Mutating a nanobody against a STAS domain protein

The target was a STAS domain protein from Methanoregulaceae, possibly one domain of the full protein: MSTILQVVEERRGVVPVLFLKGRMDATTSPEAEAHINRLIDAGEHQLVVDLSGLEYISSAGLRVLLAGLKRLKQCGGTMKLSALGPEIRKVFDIAGFNRLFAIHGSLDEALGAGPAT

The starting binder was this nanobody, numbered sequentially along its chain, as was the target: EVQLVESGGGVVQPGGSLRLSCAASGFTLSDYNMEWVRQAPGKGPEWVSSILAIESYKLYADSVKGRFTISRDNSKNTLYLQMNSLRPEDTALYYCARGFNLENISRGQPFTYSSQGTLVTVSS

Predicted structure:
């Protein structure tokens, strides 16, 4: 069972996009958290997190995403999620996160869509 | 045995306030997502508010934001819904529901156990 997480950062226009690939558990989540915090510390107010490559997320991973969302909301920003696979979507539905995050079916939708109201 | 017993419903005039309580037994309330759901006469269930096990994060339906507050008292193992500025459209049977345990996400479901409900009537 792999414990590897790859965090790839790109820009699409002015918006930073983080691609999370692999497994987001107690061991690997601190790397994703560091990337999110660095972007927010640098003054980014809008962030897209692409989950198309995410195979697994634990409670530790969910806590990282929630913490990032809370920080962004405090500065008037947003965190949008894109491309949840079926298993990750089930976890989000059960955790109540589908009511919390702006979730898009694809990266292009997350980058082009206006804020969900 | 898992039990949820709610109380605090009643008849109140528009603009009034009520505090609903949901006393939990048979489990540690803070380990689970907890929700308030309401069902108006002739309508389907409507989600009102959640308090997540993760960081006690609170969520509200748009229709109640700014008027309702969900909370819990872990020492009393009790969930609360403070309802202020009540409107006639808030009239419904209100019940609490236990979701999943965060540490066992794959086995939990929203509304895996719910109470019978307490009636709130808002009318002149």
């Amino acid at each position: 069972m792999s414990t590897i997480l790859q965090v790839v950062e790109e820009r699409r226009g002015v918006v930073p996009v983080l691609f999370l690939k692999g497994r987001m558990d107690a061991t690997t989540s601190p790397e994703a958290e560091a990337h999110i915090n660095r972007l927010i510390d640098a003054g980014e107010h809008q962030l897209v997190v692409d989950l198309s490559g995410l195979e697994y997320i634990s409670s530790a991973g969910l806590r990282v995403l929630l913490a990032g969302l809370k920080r962004l909301k405090q500065c008037g920003g947003t965190m949008k999620l894109s491309a949840l696979g079926p298993e990750i979507r089930k976890v989000f539905d059960i955790a109540g996160f589908n009511r919390l995050f702006a979730i898009h079916g694809s990266l292009d939708e997350a980058l082009g869509a206006g804020p969900a109201t | 045995e898992v039990q949820l017993v709610e109380s605090g419903g009643g008849v109140v005039q528009p603009g009034g306030s009520l505090r609903l309580s949901c006393a939990a037994s048979g489990f540690t309330l803070s380990d689970y997502n907890m929700e308030w759901v309401r069902q108006a006469p002739g309508k389907g269930p409507e989600w009102v508010s959640s308090i997540l096990a993760i960081e006690s994060y609170k969520l509200y339906a748009d229709s109640v934001k700014g008027r309702f507050t969900i909370s819990r008292d872990n020492s009393k193992n009790t969930l609360y819904l403070q309802m202020n500025s009540l409107r006639p459209e808030d009239t419904a049977l209100y019940y609490c529901a236990r979701g999943f345990n965060l540490e066992n996400i794959s086995r939990g479901q929203p509304f895996t156990y719910s109470s019978q409900g307490t009636l709130v009537t808002v009318s002149s």

All structures and binding outcomes here came from a prediction model, and none was measured in an experiment.

Step 1. The mutations E55D, S106N and P110Y were made together in the binder, and predicted binding was essentially unchanged. They shortened an acidic side chain, turned a hydroxyl into an amide and replaced a proline with an aromatic residue. The model could not place the nanobody reliably with or without them, so there were no trustworthy contacts to interpret. The starting design remained the parent, the design on which the next mutations were made.

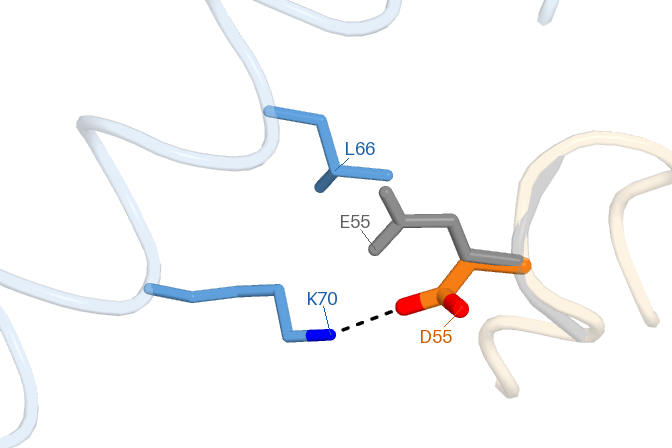
Binder mutation E55D with target L66 and K70, showing the old side chain in gray, the new one in orange and the target's residues in blue. In every panel, a dashed line is a polar contact in that particular model; the text goes by what most predictions agree on, which may be fewer bonds.

Step 2. Next came I105L and S106H, and predicted binding improved. For the first time, the nanobody settled into a definite position. Its L105 lay against target L62, V91, I94 and A95, a nonpolar patch of helical residues well suited to leucine. Its H106 rested on target Y56 and hydrogen-bonded to the backbone of target I57, using histidine's ability to offer both a flat ring and polar nitrogens. Either mutation, or both, could have been responsible, and both were carried forward.

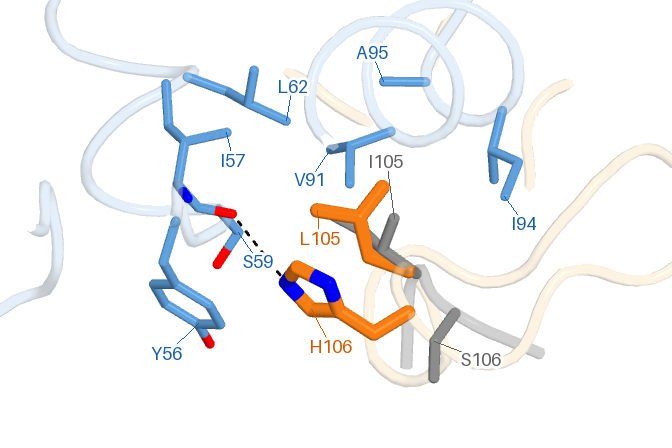
Binder mutations I105L and S106H with target Y56, I57, S59, L62, V91, I94 and A95.

Step 3. With N101S alone, predicted affinity rose. The binder's asparagine had made no consistent contact, and the smaller serine only grazed target I94. So faint a contact hardly explained the gain, though serine may have suited the shape of the long binder loop that carried L105 and H106. This design became the parent.

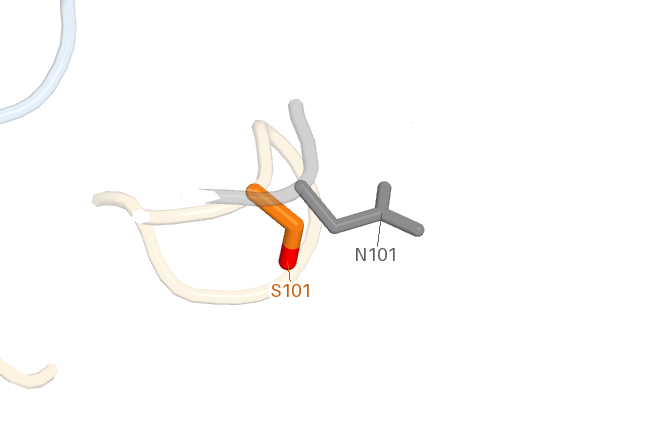
Binder mutation N101S, with no target residue near enough to be drawn.

Step 4. The combination of A53P, L102F and H106D made the design far less likely to bind, by the model, which could no longer place it with confidence. In the parent, binder A53 had no regular partner and L102 only brushed target S59 and R63, whereas H106 engaged target Y56 and the I57 backbone. Trading that ring for a short, charged side chain was a plausible cause, but so were a rigid proline and a bulky phenylalanine. None of the three was kept.

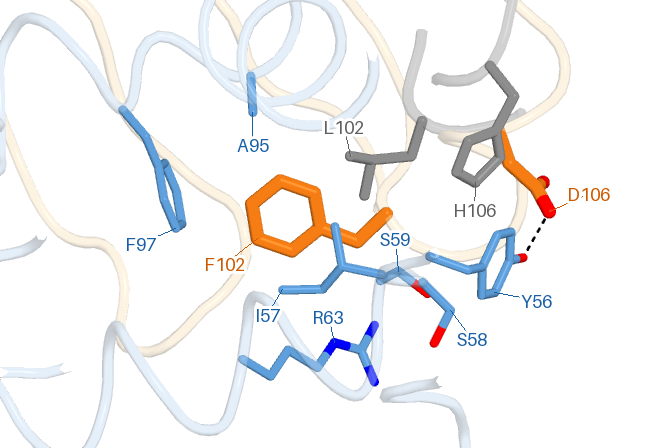
Binder mutations H106D and L102F with target Y56, I57, S58, S59, R63, A95 and F97.

Step 5. H106D was then paired with L52I, and predicted binding was greatly reduced. Again no reliable complex emerged. Binder L52 had sat against target G96 and F97, and isoleucine, which branches closer to the backbone, might have fitted that loop differently. Suspicion fell on H106D as the mutation shared with the previous step, although neither step tested it alone. The parent stayed as it was.

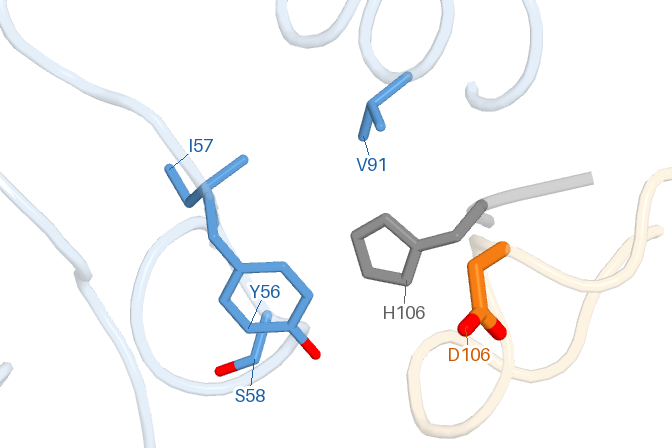
Binder mutation H106D with target Y56, I57, S58 and V91.

Step 6. When E55D and F100G were made together, predicted affinity rose sharply. Binder E55 had formed a salt bridge with target R63 and leaned on L66; D55 kept both contacts and also paired with target K70. Meanwhile, binder F100 had pressed against target I94, which the glycine scarcely reached. The added charge pair offered one explanation. Another was that shedding a large ring, and gaining glycine's flexibility, let the long loop sit more comfortably. This step could not separate the two, and both mutations entered the parent.

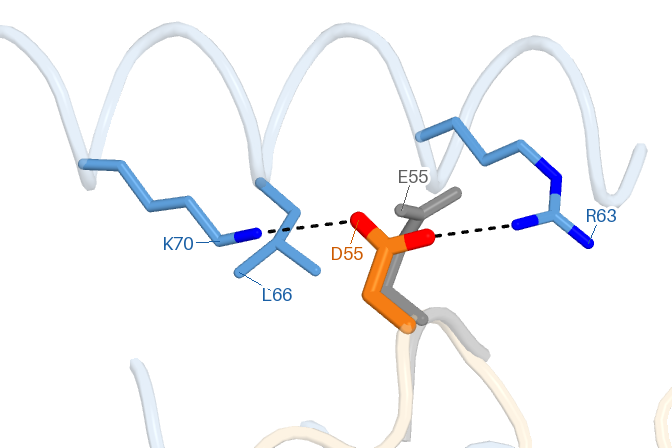
Binder mutation E55D with target R63, L66 and K70.

Step 7. Two aspartates, I54D and N104D, were predicted to be very harmful, and the nanobody lost its well-defined placement. Binder I54 had nestled among target L62, R63, L66 and F97, whereas N104 had only skimmed target I94. Burying a carboxylate among mostly nonpolar groups costs it its surrounding water, so I54D seemed the likelier cause, even with an arginine nearby. A contribution from N104D could not be excluded, and both were dropped.

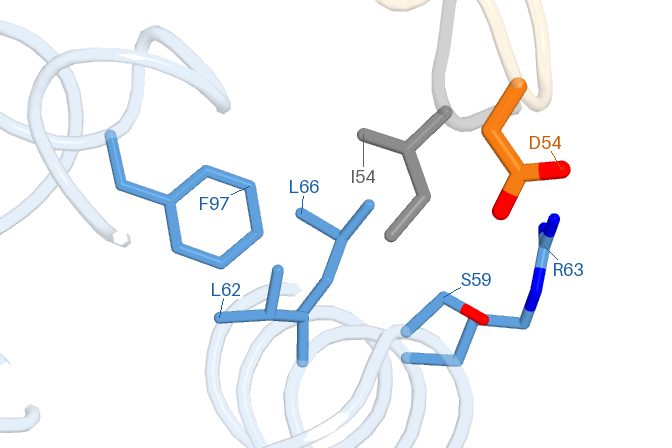
Binder mutation I54D, laid onto the parent's pose, with target S59, L62, R63, L66 and F97.

Step 8. With Y57W and H106E, predicted affinity fell steeply. Binder Y57 had covered target L66, K70 and L100, and the larger tryptophan extended to L69 and K73 as well. Binder L59 also gained contact with target R99. But E106 was left barely reaching target Y56, without histidine's hydrogen bonds to that residue and to the I57 backbone, and binder D55 lost its salt bridge to target K70. Touching more residues was evidently not enough. An acid at position 106 had again accompanied a large loss, though the tryptophan may have shared the blame. The parent was retained.

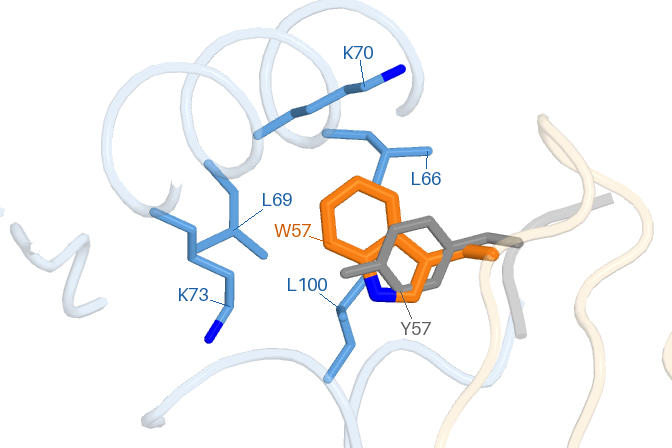
Binder mutation Y57W with target L66, L69, K70, K73 and L100.

Step 9. L52N and L102T made two binder leucines polar, and predicted binding was much reduced. N52 formed a hydrogen bond to the backbone of target A95 but gave up leucine's packing against G96 and F97. T102 lost the light contact with target S59 and R63. Elsewhere, binder L59 met target R99, while binder D55 parted from target R63. The new hydrogen bond apparently could not repay these losses, perhaps because an amide can make similar bonds with water. Neither mutation was carried forward.

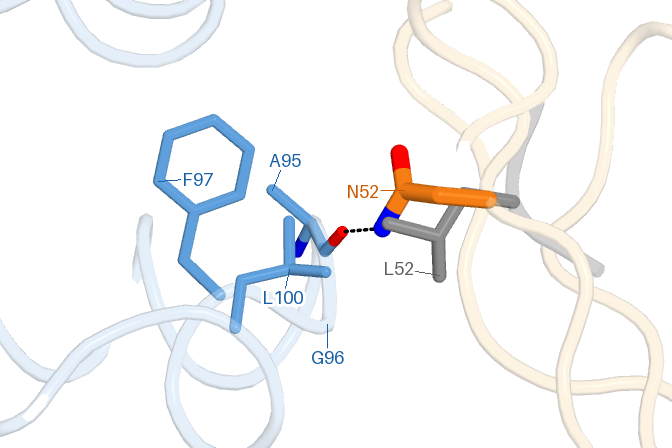
Binder mutation L52N with target A95, G96, F97 and L100.

Step 10. The single mutation Q109K was predicted to be harmless, with no clear benefit. Glutamine and lysine alike made only glancing contact with target I94, which suggested that this binder position lay at the rim, where a new charge could stay in water. The parent kept Q109.

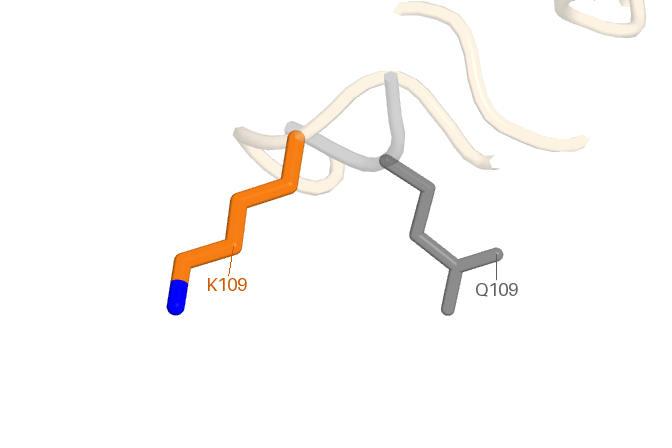
Binder mutation Q109K, with no target residue close enough to appear.

Step 11. D55E restored the binder's original glutamate and left predicted binding about the same. E55 still lay on target L66 and paired with K70, but the salt bridge to R63 was gone. So either acid served, and bridging both basic residues at once seemed unnecessary. By inference, the large gain in step 6 owed more to F100G than to E55D. The parent continued with D55.

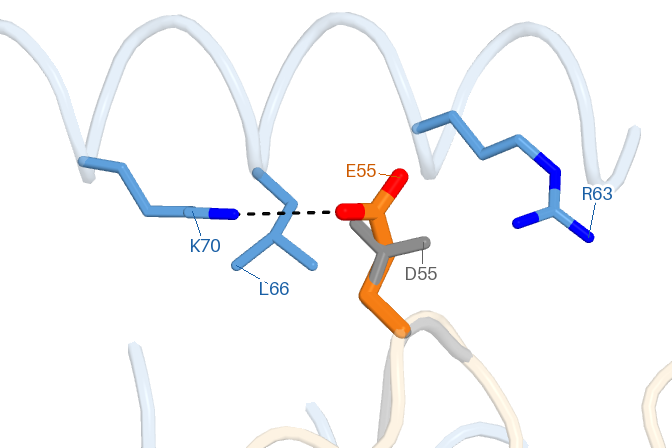
Binder mutation D55E with target R63, L66 and K70.

Step 12. D55E was tried again, now with K58I and F111P, and the model found the design more likely to bind. This time binder E55 paired with target R63 and not K70, while staying against L66. Binder positions 58 and 111 had no lasting contact with the target before or after, so the contacts did not explain the gain. Since D55E alone had been neutral, one or both of the other mutations probably helped indirectly, perhaps by shaping the binding loops. All three passed into the new parent.

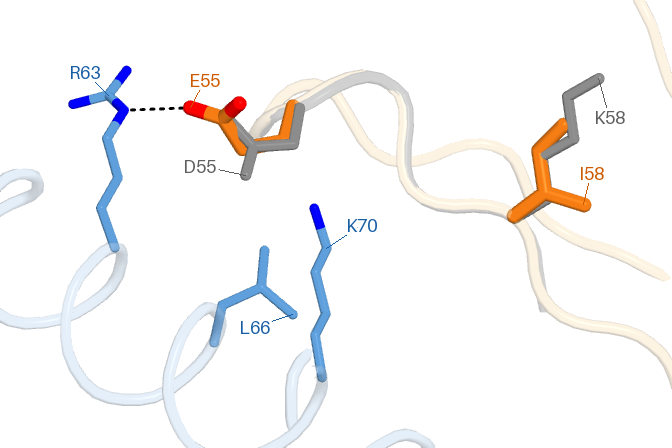
Binder mutations D55E and K58I with target R63, L66 and K70.

Step 13. After N33L and P110V, predicted affinity fell a long way. Binder N33 had hydrogen-bonded to the backbone of target I94 and A95; leucine, whose side chain cannot do that, simply rested on target G96. Binder I54 also lost contact with target F97, and binder H106 lost its hydrogen bond to target Y56. New salt bridges, from binder E35 to target R99 and binder E55 to target K70, did not compensate. Position 110 stayed largely clear of the target in both designs, which pointed toward N33L as the cause. Both mutations were discarded.

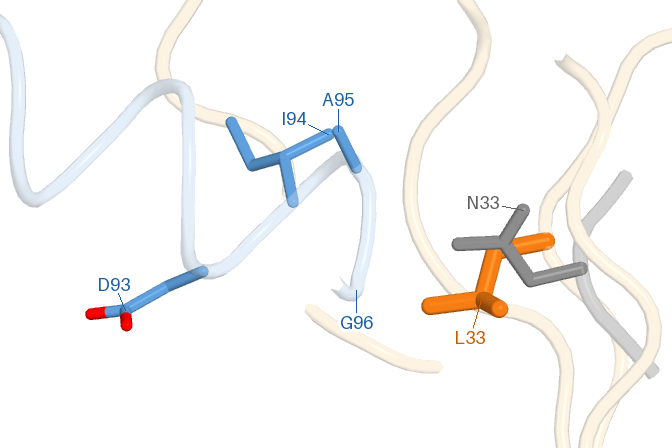
Binder mutation N33L with target D93, I94, A95 and G96.

Step 14. L105I, a return to the starting residue, reduced predicted binding. The binder's leucine had reached target S59, L62, V91, I94 and A95, but isoleucine held on to only V91 and I94. These side chains are isomers and similarly hydrophobic, so the difference presumably lay in shape, with leucine's more distant branch filling the patch better. This also supported a role for I105L in step 2. The parent kept L105.

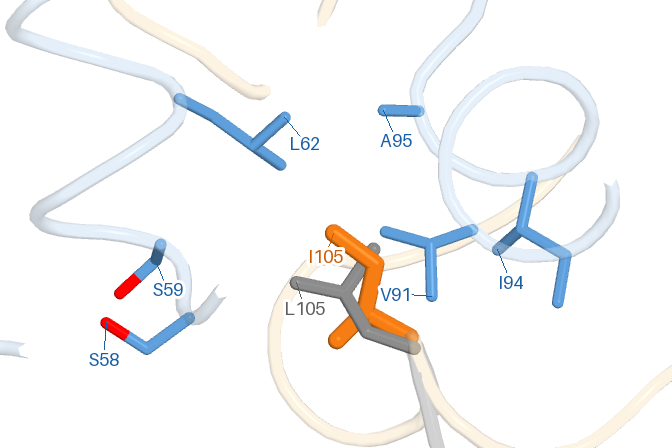
Binder mutation L105I with target S58, S59, L62, V91, I94 and A95.

Step 15. P110I left predicted binding more or less unchanged. The binder's isoleucine settled against target I94, where proline had made no consistent contact, yet this brought no clear advantage, and the parent stood. Tolerance of a residue so like valine strengthened the case against N33L in step 13, without proving it.

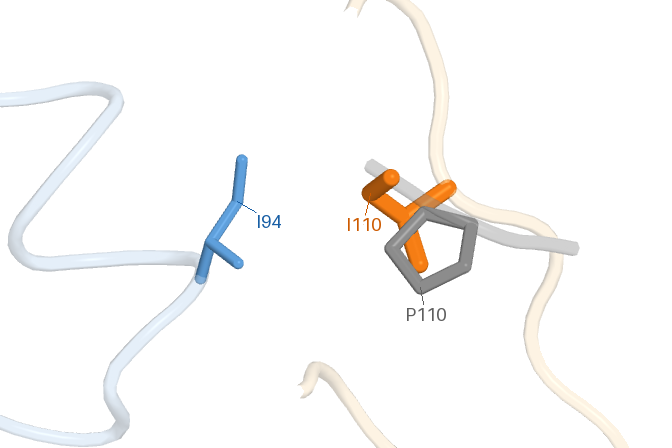
Binder mutation P110I with target I94.

The best design overall was therefore that of step 12, carrying K58I, F100G, N101S, I105L, S106H and F111P, with position 55 back at glutamate. Its interface was modelled confidently, and its predicted binding was greatly improved over the start.

Its sequence was: EVQLVESGGGVVQPGGSLRLSCAASGFTLSDYNMEWVRQAPGKGPEWVSSILAIESYILYADSVKGRFTISRDNSKNTLYLQMNSLRPEDTALYYCARGGSLENLHRGQPPTYSSQGTLVTVSS

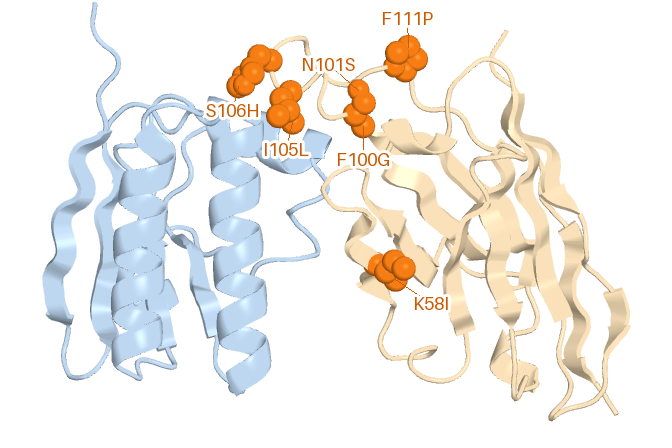
The whole final complex, with the target in pale blue, the binder in pale orange and the side chains that differ from the start as orange spheres.

So what did this target want from a binder? The predictions favored well-fitted nonpolar side chains on its helices: leucine at binder position 105 against target L62, V91, I94 and A95, and isoleucine at 54 against target L62, L66 and the neighboring loop residue F97. Around them, binder L52 covered target G96, binder Y57 and L59 met target L100, and binder W47, which was never varied, lay against target R99.

They also favored hydrogen bonds to the target's backbone, from binder N33 to target I94 and A95, and from binder H106 to target I57, with its ring on Y56. Either acid at binder position 55 suited target R63 and K70. Small residues appeared preferable at binder positions 100 and 101, while K109 and I110 were tolerated. The model disfavored isoleucine at 105 and, on evidence from combined mutations only, acids at 54 or 106, leucine at 33 and replacement of L52. Extra contacts elsewhere did not restore predicted binding when these central ones were lost.